Mutating an antibody Fv against a Ner winged helix-turn-helix domain

The target is the Ner winged helix-turn-helix DNA-binding domain-containing protein from Erythrobacteraceae.

Target sequence: MEQHDHIKWLLRTKGTSLSEIAKSLGLSPTGVTQVSKGRARSKRVENAIAEATGLKPSQLWPEKYPQHAETN

Starting heavy chain (HC) and light chain (LC), each numbered sequentially: VH: QVQLQQPGAELVKPGASVKLSCKASGYTFTRYLTHWVKQRPGRGLEWIGRINNGNGRTAYNEKFKSKATLQVDKPSSTAYMQLSSLTSEDSAVYYCARESLFTPNPMDYWGQGTTLTVSS VL: QAVVTQESALTTSPGETVTLTCRSSTGAVTYNNLANWVQEKPDHLFTGLIGGTSNRVPGVPARFSGSLIGDKAALTITGGQTEDEAIYFCALRYNIGLVFGGGTKLTVL

In silico complex, binder last:
Amino acid sequence: MEQHDHIKWLLRTKGTSLSEIAKSLGLSPTGVTQVSKGRARSKRVENAIAEATGLKPSQLWPEKYPQHAETN
Amino acid sequence: QVQLQQPGAELVKPGASVKLSCKASGYTFTRYLTHWVKQRPGRGLEWIGRINNGNGRTAYNEKFKSKATLQVDKPSSTAYMQLSSLTSEDSAVYYCARESLFTPNPMDYWGQGTTLTVSS
Amino acid sequence: QAVVTQESALTTSPGETVTLTCRSSTGAVTYNNLANWVQEKPDHLFTGLIGGTSNRVPGVPARFSGSLIGDKAALTITGGQTEDEAIYFCALRYNIGLVFGGGTKLTVL
């Protein structure tokens, strides 16, 4: 399962979505989706997704956080 | 200060319906989920369901799907759970608890519970 | 139907470290189960301690920590105190629902 699909599932368990996170941040849904897929970087969006899913950014995007993923 | 206020007790007859309330204060209601939890006398907790206070979307434990209906009233910051077709099996303490939509917090604050007694 | 299992009772002493565990009938507990730990004190006083396996609720004392140990979620109390005497429930997330364990009564003597 791709991590983006997992993120969408976790948000659904809270009755929310990436679109709702984008709205709360004042950002486009497209931009937030690209960050979720790991195709773009934004600390602000990454932290918002991590908080809403209950996971750390290093657990969601291990390749983007090398200090936390060095044993992969 | 964060509070979830619930009535202390409800006494109802078998076959009736009841609507339990959970009035929130001290936080931005629409940024939270409200969970409902059943505790049978003695011990144990059963998750009934949750509602997103901002958009009204619900999820239920399948066991309670035909028993419970969750609603919110945003202007009064109050969550409701209606229980239908009451039997003695529904006698329990019922809690509401909040969960943040936007932080990794658990169900951090709980109401004190409503003791529901279903009696002839 | 998933069953979540906890020790029914544990005893510790002030200053000691105790670990409570939370097992899933469906297999190993992972971070995706978003383990939650909740404390119940007398008069139905429930408070959340840990969410998302290891994220401490603001204001919860640092002696409470959450982790995965082997196949289970764990709540560790490092340097336990007499006020930590309580019942501790874990909850595991499956799909969009939660399943609570039976609770662990912790006695501090």
């Amino acid at each position: 399962m791709e991590q983006h699909d997992h993120i969408k599932w976790l948000l659904r368990t809270k009755g929310t979505s990436l679109s709702e996170i984008a709205k709360s941040l004042g950002l486009s849904p497209t931009g937030v989706t690209q960050v979720s897929k790991g195709r773009a970087r934004s600390k602000r969006v990454e932290n918002a997704i991590a908080e809403a899913t209950g996971l750390k950014p290093s657990q969601l995007w291990p390749e983007k956080y090398p200090q936390h993923a060095e044993t992969n | 200060q964060v509070q979830l206020q619930q009535p202390g007790a409800e006494l109802v007859k078998p076959g009736a319906s009841v609507k339990l309330s959970c009035k929130a204060s001290g936080y931005t209601f629409t940024r939270y989920l409200t969970h409902w939890v059943k505790q049978r006398p003695g011990r144990g907790l059963e998750w009934i369901g949750r509602i997103n206070n901002g958009n009204g979307r619900t999820a239920y434990n399948e066991k309670f799907k035909s028993k419970a209906t969750l609603q919110v009233d945003k202007p009064s910051s109050t969550a409701y759970m209606q229980l239908s077709s009451l039997t003695s099996e529904d006698s329990a303490v019922y809690y509401c608890a909040r969960e943040s939509l936007f932080t990794p917090n658990p169900m951090d604050y709980w109401g004190q519970g409503t003791t529901l007694t279903v009696s002839s | 139907q998933a069953v979540v299992t906890q020790e029914s009772a544990l005893t510790t002493s002030p200053g000691e470290t105790v670990t409570l565990t939370c097992r899933s009938s469906t297999g190993a507990v992972t971070y995706n189960n978003l383990a939650n730990w909740v404390q119940e004190k007398p008069d139905h006083l429930f408070t959340g301690l840990i969410g998302g396996t290891s994220n401490r609720v603001p204001g919860v004392p640092a002696r409470f920590s959450g982790s995965l140990i082997g196949d289970k979620a764990a709540l560790t109390i490092t340097g336990g105190q007499t006020e930590d005497e309580a019942i501790y429930f874990c909850a595991l997330r499956y799909n969009i629902g939660l399943v609570f364990g039976g609770g662990t009564k912790l006695t501090v003597l």

All structures and effects on binding described here come from computer prediction, not from measurement.

What does HC Glu99Gln, in CDR-H3, do to the starting design?

Result: Predicted affinity decreases. The mutation removes a negative charge while keeping the side chain's size. Neither version has a reliably modelled position on the target, so contacts cannot explain the difference. The starting design remains the reference.

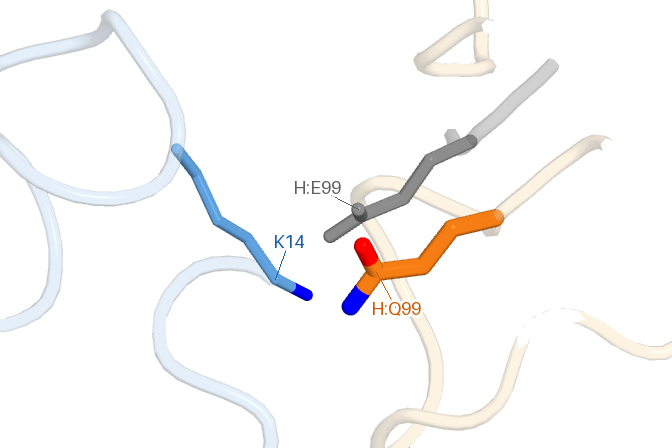
HC Glu99Gln near target Lys14, with the old side chain in gray, the new one in orange and the target in blue. Throughout, dashed lines are the polar contacts of just the one model drawn; some don't hold up in repeat predictions, and the text doesn't count them.

What about HC Ser100Arg, the next position in CDR-H3?

Result: This design is predicted to bind worse than the reference. A small hydroxyl side chain becomes long and positively charged, but the placement on the target is uncertain both before and after. Ser100 stays.

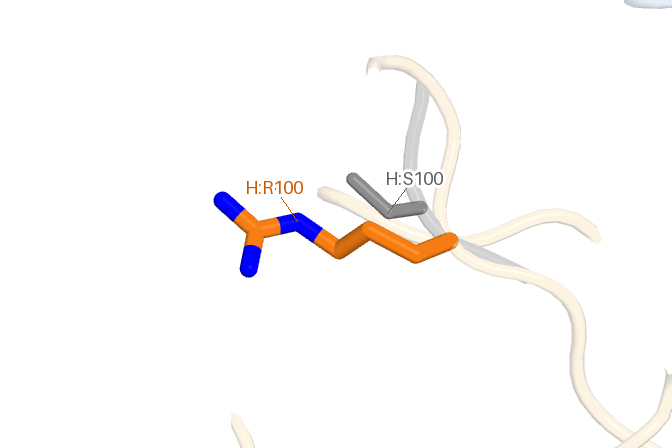
HC Ser100Arg, with no target residue close enough to be drawn.

How does LC Asn32Gly, in CDR-L1, fare?

Result: The design is predicted to bind more weakly. Glycine gives up an amide side chain and can loosen a loop, though without a dependable model of either complex the cause is unknown. The reference is unchanged.

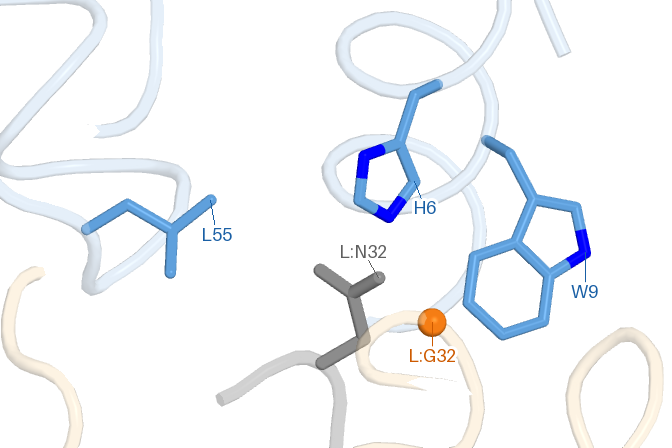
LC Asn32Gly with target His6, Trp9 and Leu55.

What happens when HC Pro104Ala in CDR-H3 is paired with LC Tyr31Phe in CDR-L1?

Result: Predicted affinity increases, and the Fv now takes up a defined position. HC Ala104 forms a backbone-to-backbone hydrogen bond with target Glu51, near the end of a helix, while LC Phe31 rests against target Leu55.

Alanine has the backbone NH that proline lacks and allows more conformations, which may help the loop meet the helix. Phenylalanine, without tyrosine's hydroxyl, is a natural partner for leucine. Either or both could account for the gain, and the design carrying both becomes the reference.

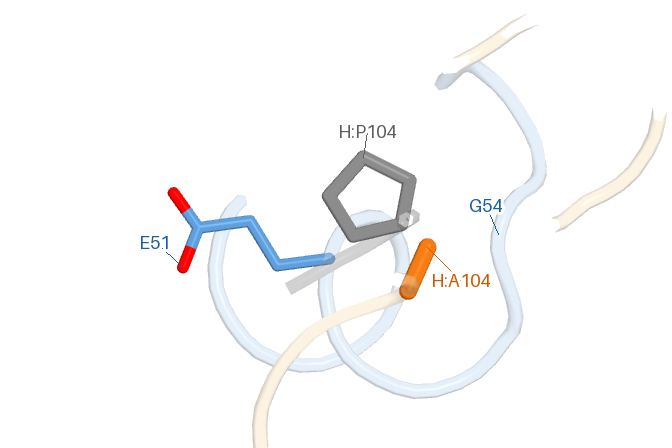
HC Pro104Ala with target Glu51 and Gly54.

What follows from LC Arg93Tyr, in CDR-L3?

Result: The design is predicted to bind far more tightly. Arg93 only grazes target Thr13 and Lys14, whereas Tyr93 packs against Thr13. Around it, LC Leu34 also settles on Thr13, LC Phe31 reaches target Leu10, and LC Asn95 hydrogen-bonds to target Arg12.

The ring seems to seat the LC better along this helix, and removing a positive charge near Lys14 may help too. The gain comes even though HC Glu99 loses a salt bridge with Lys14 and LC Asn32 stops packing on target His6. This is the new reference.

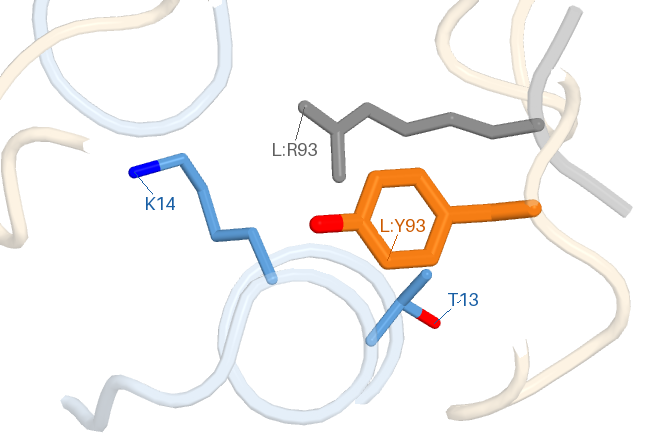
LC Arg93Tyr with target Thr13 and Lys14.

How do HC Asn55Arg in CDR-H2 and LC Leu34Gln in CDR-L1 fare together?

Result: Predicted affinity decreases sharply, and the complex can no longer be modelled with confidence. In the reference, HC Asn55 hydrogen-bonds to target Glu20 and LC Leu34 lies against target Thr13. Arginine complements glutamate in charge but may be too long here, and glutamine makes a nonpolar contact polar. The two effects cannot be separated, and neither mutation is kept.

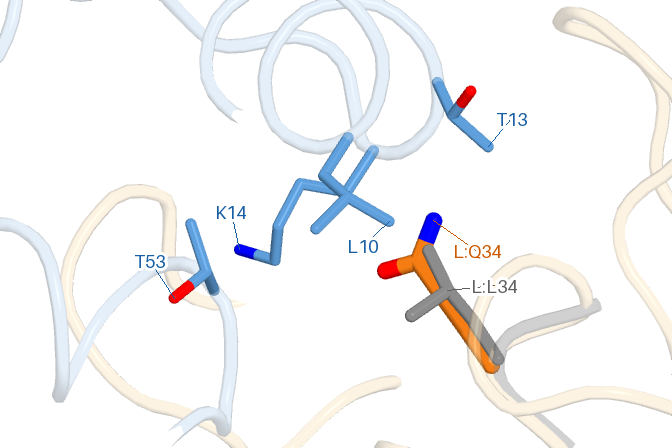
LC Leu34Gln, overlaid on the reference pose, with target Leu10, Thr13, Lys14 and Thr53.

What is the effect of HC Leu33Arg in CDR-H1 with LC Tyr93Leu?

Result: The pair is predicted to bind much worse, with no dependable placement. HC Leu33 normally covers target Gly15, in the loop just past the Thr13 helix, and a long charged side chain may be hard to fit against that bare backbone. LC Leu93 also removes the ring that sits on Thr13. Either change could be responsible, and the reference stands.

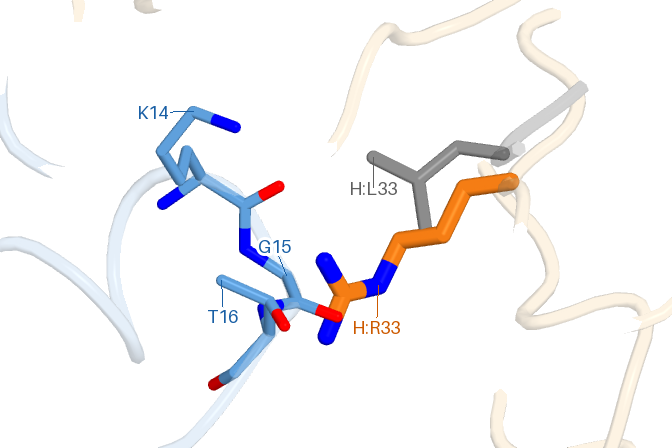
HC Leu33Arg, overlaid on the reference pose, with target Lys14, Gly15 and Thr16.

What do HC Ser100His and LC Asn55His, the latter in CDR-L2, do together?

Result: This design is predicted to bind better. HC His100 keeps the hydrogen bond that serine made through its backbone to target Lys14. LC Asn55 only brushes target Gly54, and His55 has no consistent contact at all.

Elsewhere, HC Asn52 gains a hydrogen bond to target Glu20, while HC Leu101 loses a backbone hydrogen bond to target Thr16. Neither histidine adds a contact of its own, so the benefit may be indirect, perhaps through loop shape, and cannot be assigned to either one. Both enter the new reference.

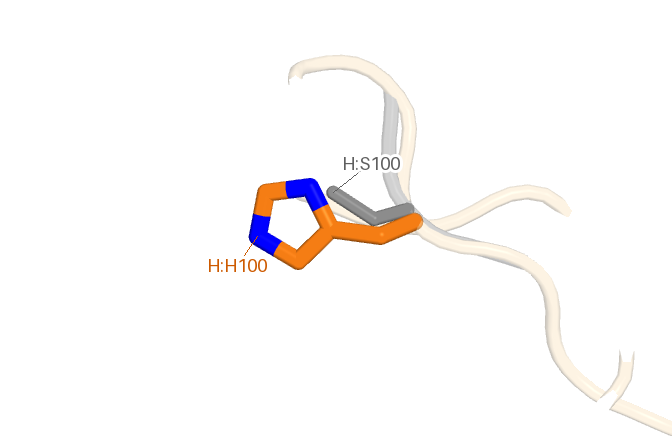
HC Ser100His, with no target residue near enough to be shown.

What about HC Asn52Lys in CDR-H2 with HC Thr103Tyr in CDR-H3?

Result: There is a large decrease in predicted affinity, and the placement becomes uncertain. Asn52 hydrogen-bonds to target Glu20 and the backbone of target Gly15, a short bridge that lysine is unlikely to reproduce. Thr103 bonds through its backbone to target Lys14 and packs on target Glu51, where tyrosine might be too bulky. Which matters more is unresolved, and both are discarded.

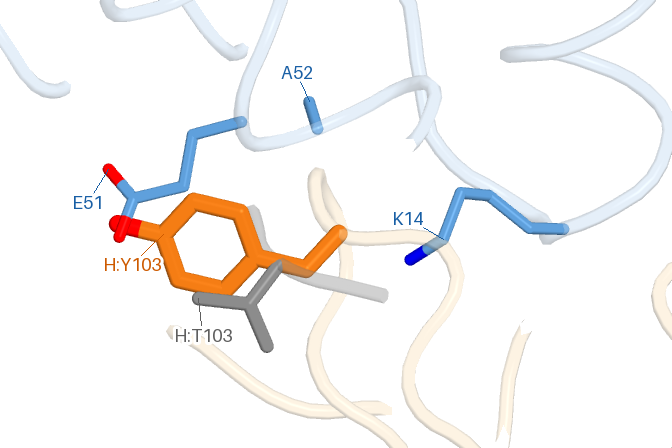
HC Thr103Tyr, overlaid on the reference pose, with target Lys14, Glu51 and Ala52.

How does the design respond to HC Arg50Met in CDR-H2 plus HC Ala104His?

Result: It is predicted to bind far more weakly and has no well-defined position. Arg50 hydrogen-bonds to the backbone of target Arg12 and Thr13. The end of a helix typically exposes carbonyl oxygens, which suit arginine's donors and get no such help from methionine. Histidine at 104 could also crowd the close backbone approach to target Glu51. The loss belongs to the pair, and the reference is retained.

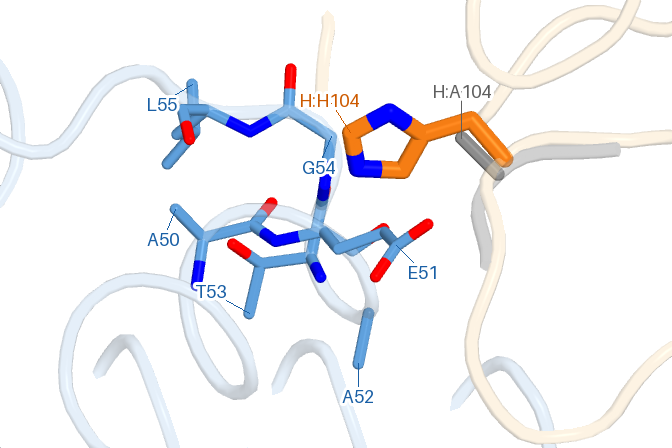
HC Ala104His, overlaid on the reference pose, with target Ala50 through Leu55.

What does HC Leu101Tyr, in CDR-H3, do?

Result: Predicted affinity decreases steeply. Leu101 packs against target Thr16, and with tyrosine there the Fv has no reliable placement. Since this is the only mutation, the position evidently matters: the longer, rigid ring may not fit where branched leucine does. Leucine stays.

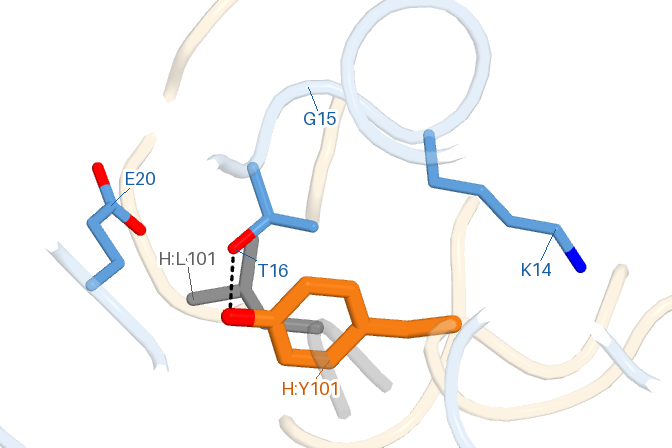
HC Leu101Tyr with target Lys14, Gly15, Thr16 and Glu20.

What happens with LC Asn95Gly, in CDR-L3?

Result: Predicted affinity is essentially unchanged. The hydrogen bond from Asn95 to target Arg12 disappears, and glycine makes only glancing contact with target Trp9 and Thr13. That bond apparently contributes little on balance, perhaps because water can satisfy the same groups. The reference keeps Asn95.

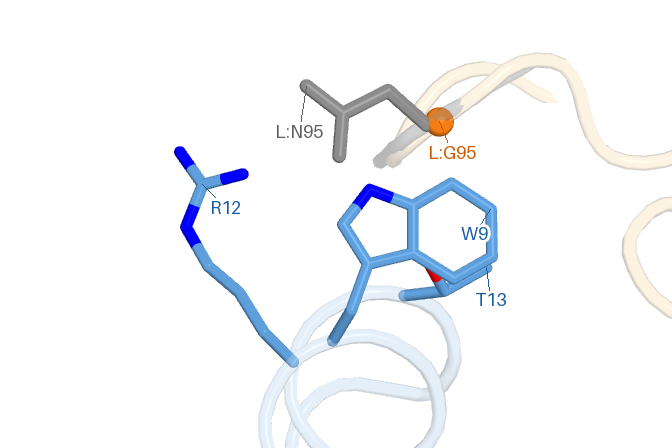
LC Asn95Gly with target Trp9, Arg12 and Thr13.

How does LC Tyr93Leu fare by itself?

Result: The design is predicted to bind much worse. Leucine still packs on target Thr13, but its neighbours rearrange. LC Phe31 leaves target Leu10, where LC Asn32 takes its place, LC Leu34 comes off Thr13, and LC Asn95 switches its hydrogen bond from target Arg12 to Trp9.

The contacts that arrived with tyrosine thus go with it, suggesting that the ring organizes the surrounding loops. This mutation may also explain much of the earlier loss alongside HC Leu33Arg. It is not kept.

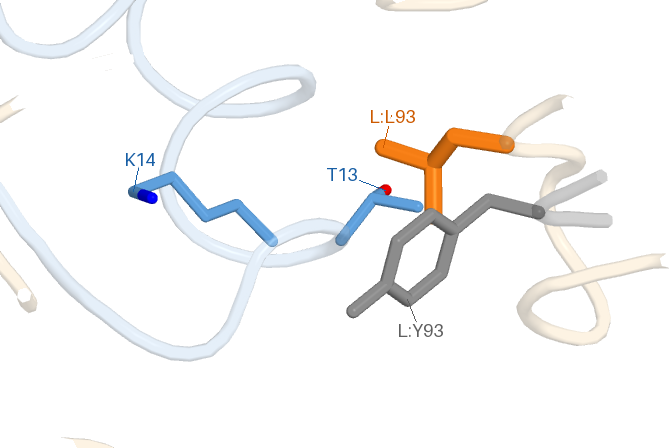
LC Tyr93Leu with target Thr13 and Lys14.

What comes of combining HC Arg50Tyr with HC Thr103Asp?

Result: Predicted affinity decreases greatly. Tyr50 hydrogen-bonds to the backbone of target Arg12, Thr13 and now Gly15, and packs on target Lys14 and Gly15. Asp103 keeps the backbone bond to Lys14 but no longer packs on target Glu51, whose like charge may repel it.

The Fv also shifts, breaking the bond from HC Asn52 to target Glu20 and the contacts of LC Asn95 and Ile96 with Arg12. Extra contacts at one position evidently need not improve the whole fit. Neither mutation can be singled out, and the reference holds.

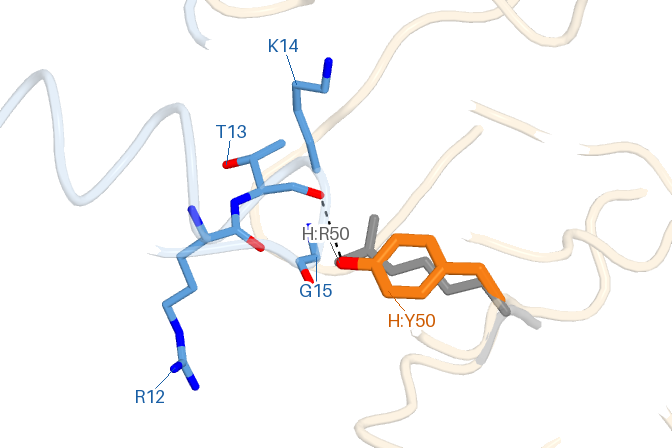
HC Arg50Tyr with target Arg12, Thr13, Lys14 and Gly15.

What about HC Leu101Gly together with LC Tyr93Arg?

Result: This pair is predicted to bind far more weakly. HC Gly101 only skims target Lys14 and Thr16, while LC Arg93 does pack on target Thr13. HC Leu33 slides from target Gly15 to Lys14, and HC Asn52 and Asn55 gain bonds to the backbone of Lys14 and Gly15, respectively. Both HC Asn52 and Phe102 lose touch with target Glu20.

Removing leucine may let the HC slip, but reversing the earlier favorable mutation at LC 93 could be costly in itself. Neither is carried forward.

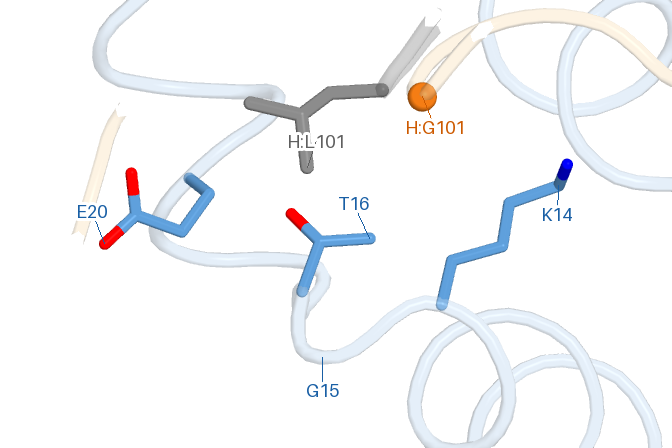
HC Leu101Gly with target Lys14, Gly15, Thr16 and Glu20.

What is the effect of HC Thr103Leu with LC Tyr93Ile?

Result: Predicted affinity decreases by a wide margin. HC Leu103 preserves threonine's contacts with target Lys14 and Glu51, and LC Ile93 still meets target Thr13. HC Arg50 even gains a bond to the Lys14 backbone, and LC Asn32 moves onto target Leu10.

However, LC Phe31, Leu34 and Asn95 lose the same contacts as with Tyr93Leu. That resemblance points toward position 93, although it does not clear Leu103. The reference is unchanged.

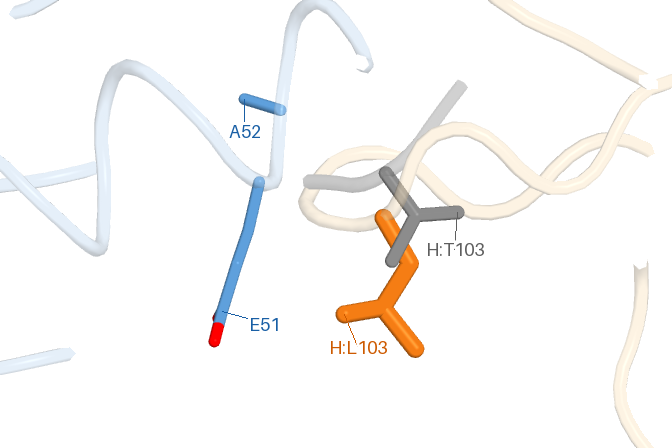
HC Thr103Leu with target Glu51 and Ala52.

What does LC Tyr93Phe do?

Result: The design is predicted to bind much worse. Phenylalanine keeps the packing on target Thr13, and the contact lost is a distant one, the hydrogen bond from HC Asn52 to target Glu20. Only a hydroxyl has been removed, so a ring alone appears insufficient. The hydroxyl may help position the loops, but it shows no bond to the target, and the contacts do not explain so large a drop. Tyr93 stays.

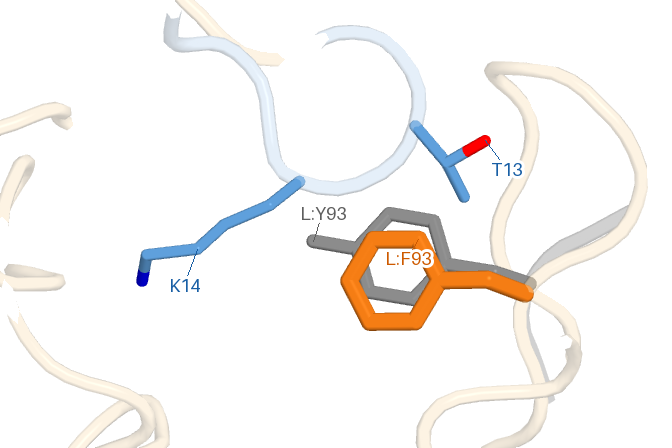
LC Tyr93Phe with target Thr13 and Lys14.

Which design is best overall?

It is the reference carrying HC Ser100His and Pro104Ala with LC Tyr31Phe, Asn55His and Arg93Tyr. It is predicted to bind far better than the starting design, with a confidently modelled interface.

Final sequences: VH: QVQLQQPGAELVKPGASVKLSCKASGYTFTRYLTHWVKQRPGRGLEWIGRINNGNGRTAYNEKFKSKATLQVDKPSSTAYMQLSSLTSEDSAVYYCAREHLFTANPMDYWGQGTTLTVSS VL: QAVVTQESALTTSPGETVTLTCRSSTGAVTFNNLANWVQEKPDHLFTGLIGGTSHRVPGVPARFSGSLIGDKAALTITGGQTEDEAIYFCALYYNIGLVFGGGTKLTVL

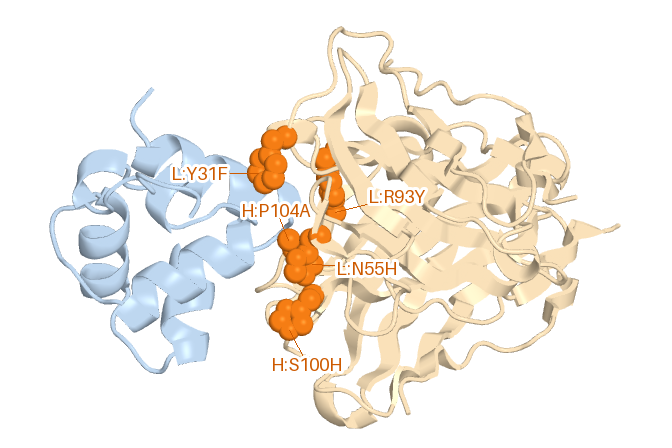
The whole final complex, with the target in pale blue, the binder in pale orange and side chains that differ from the start as orange spheres.

What does this target want from a binder?

The predictions favor a close fit around the helix end and loop from target Arg12 to Thr16. The clearest preference is for tyrosine at LC 93, against Thr13: arginine, leucine and phenylalanine all do much worse in single-mutation comparisons. Leucine at HC 101 suits target Thr16, and tyrosine there is strongly disfavored. Nonpolar side chains complete the patch, with LC Leu34 on Thr13, HC Leu33 on Gly15, and LC Phe31 on Leu10, Gly54 and Leu55.

The favored design also meets exposed target backbone with hydrogen bonds. HC Arg50 engages Arg12 and Thr13, and HC Asn52 reaches Gly15 while sharing the target's Glu20 with HC Asn55. CDR-H3 uses its own backbone, with His100 and Thr103 bonding to Lys14, Phe102 to Ala52, and a small, non-proline Ala104 to Glu51. The Phe102 ring lies across target Glu20, Ile21 and Ser24. Most of these positions were changed only in pairs or not at all, so their individual needs are less certain.

The predictions argue against paired changes that add bulk or charge at these close contacts, even when the charges look complementary, and against gaining local contacts while displacing the rest of the Fv. LC 95, by contrast, tolerates glycine with little change in predicted affinity.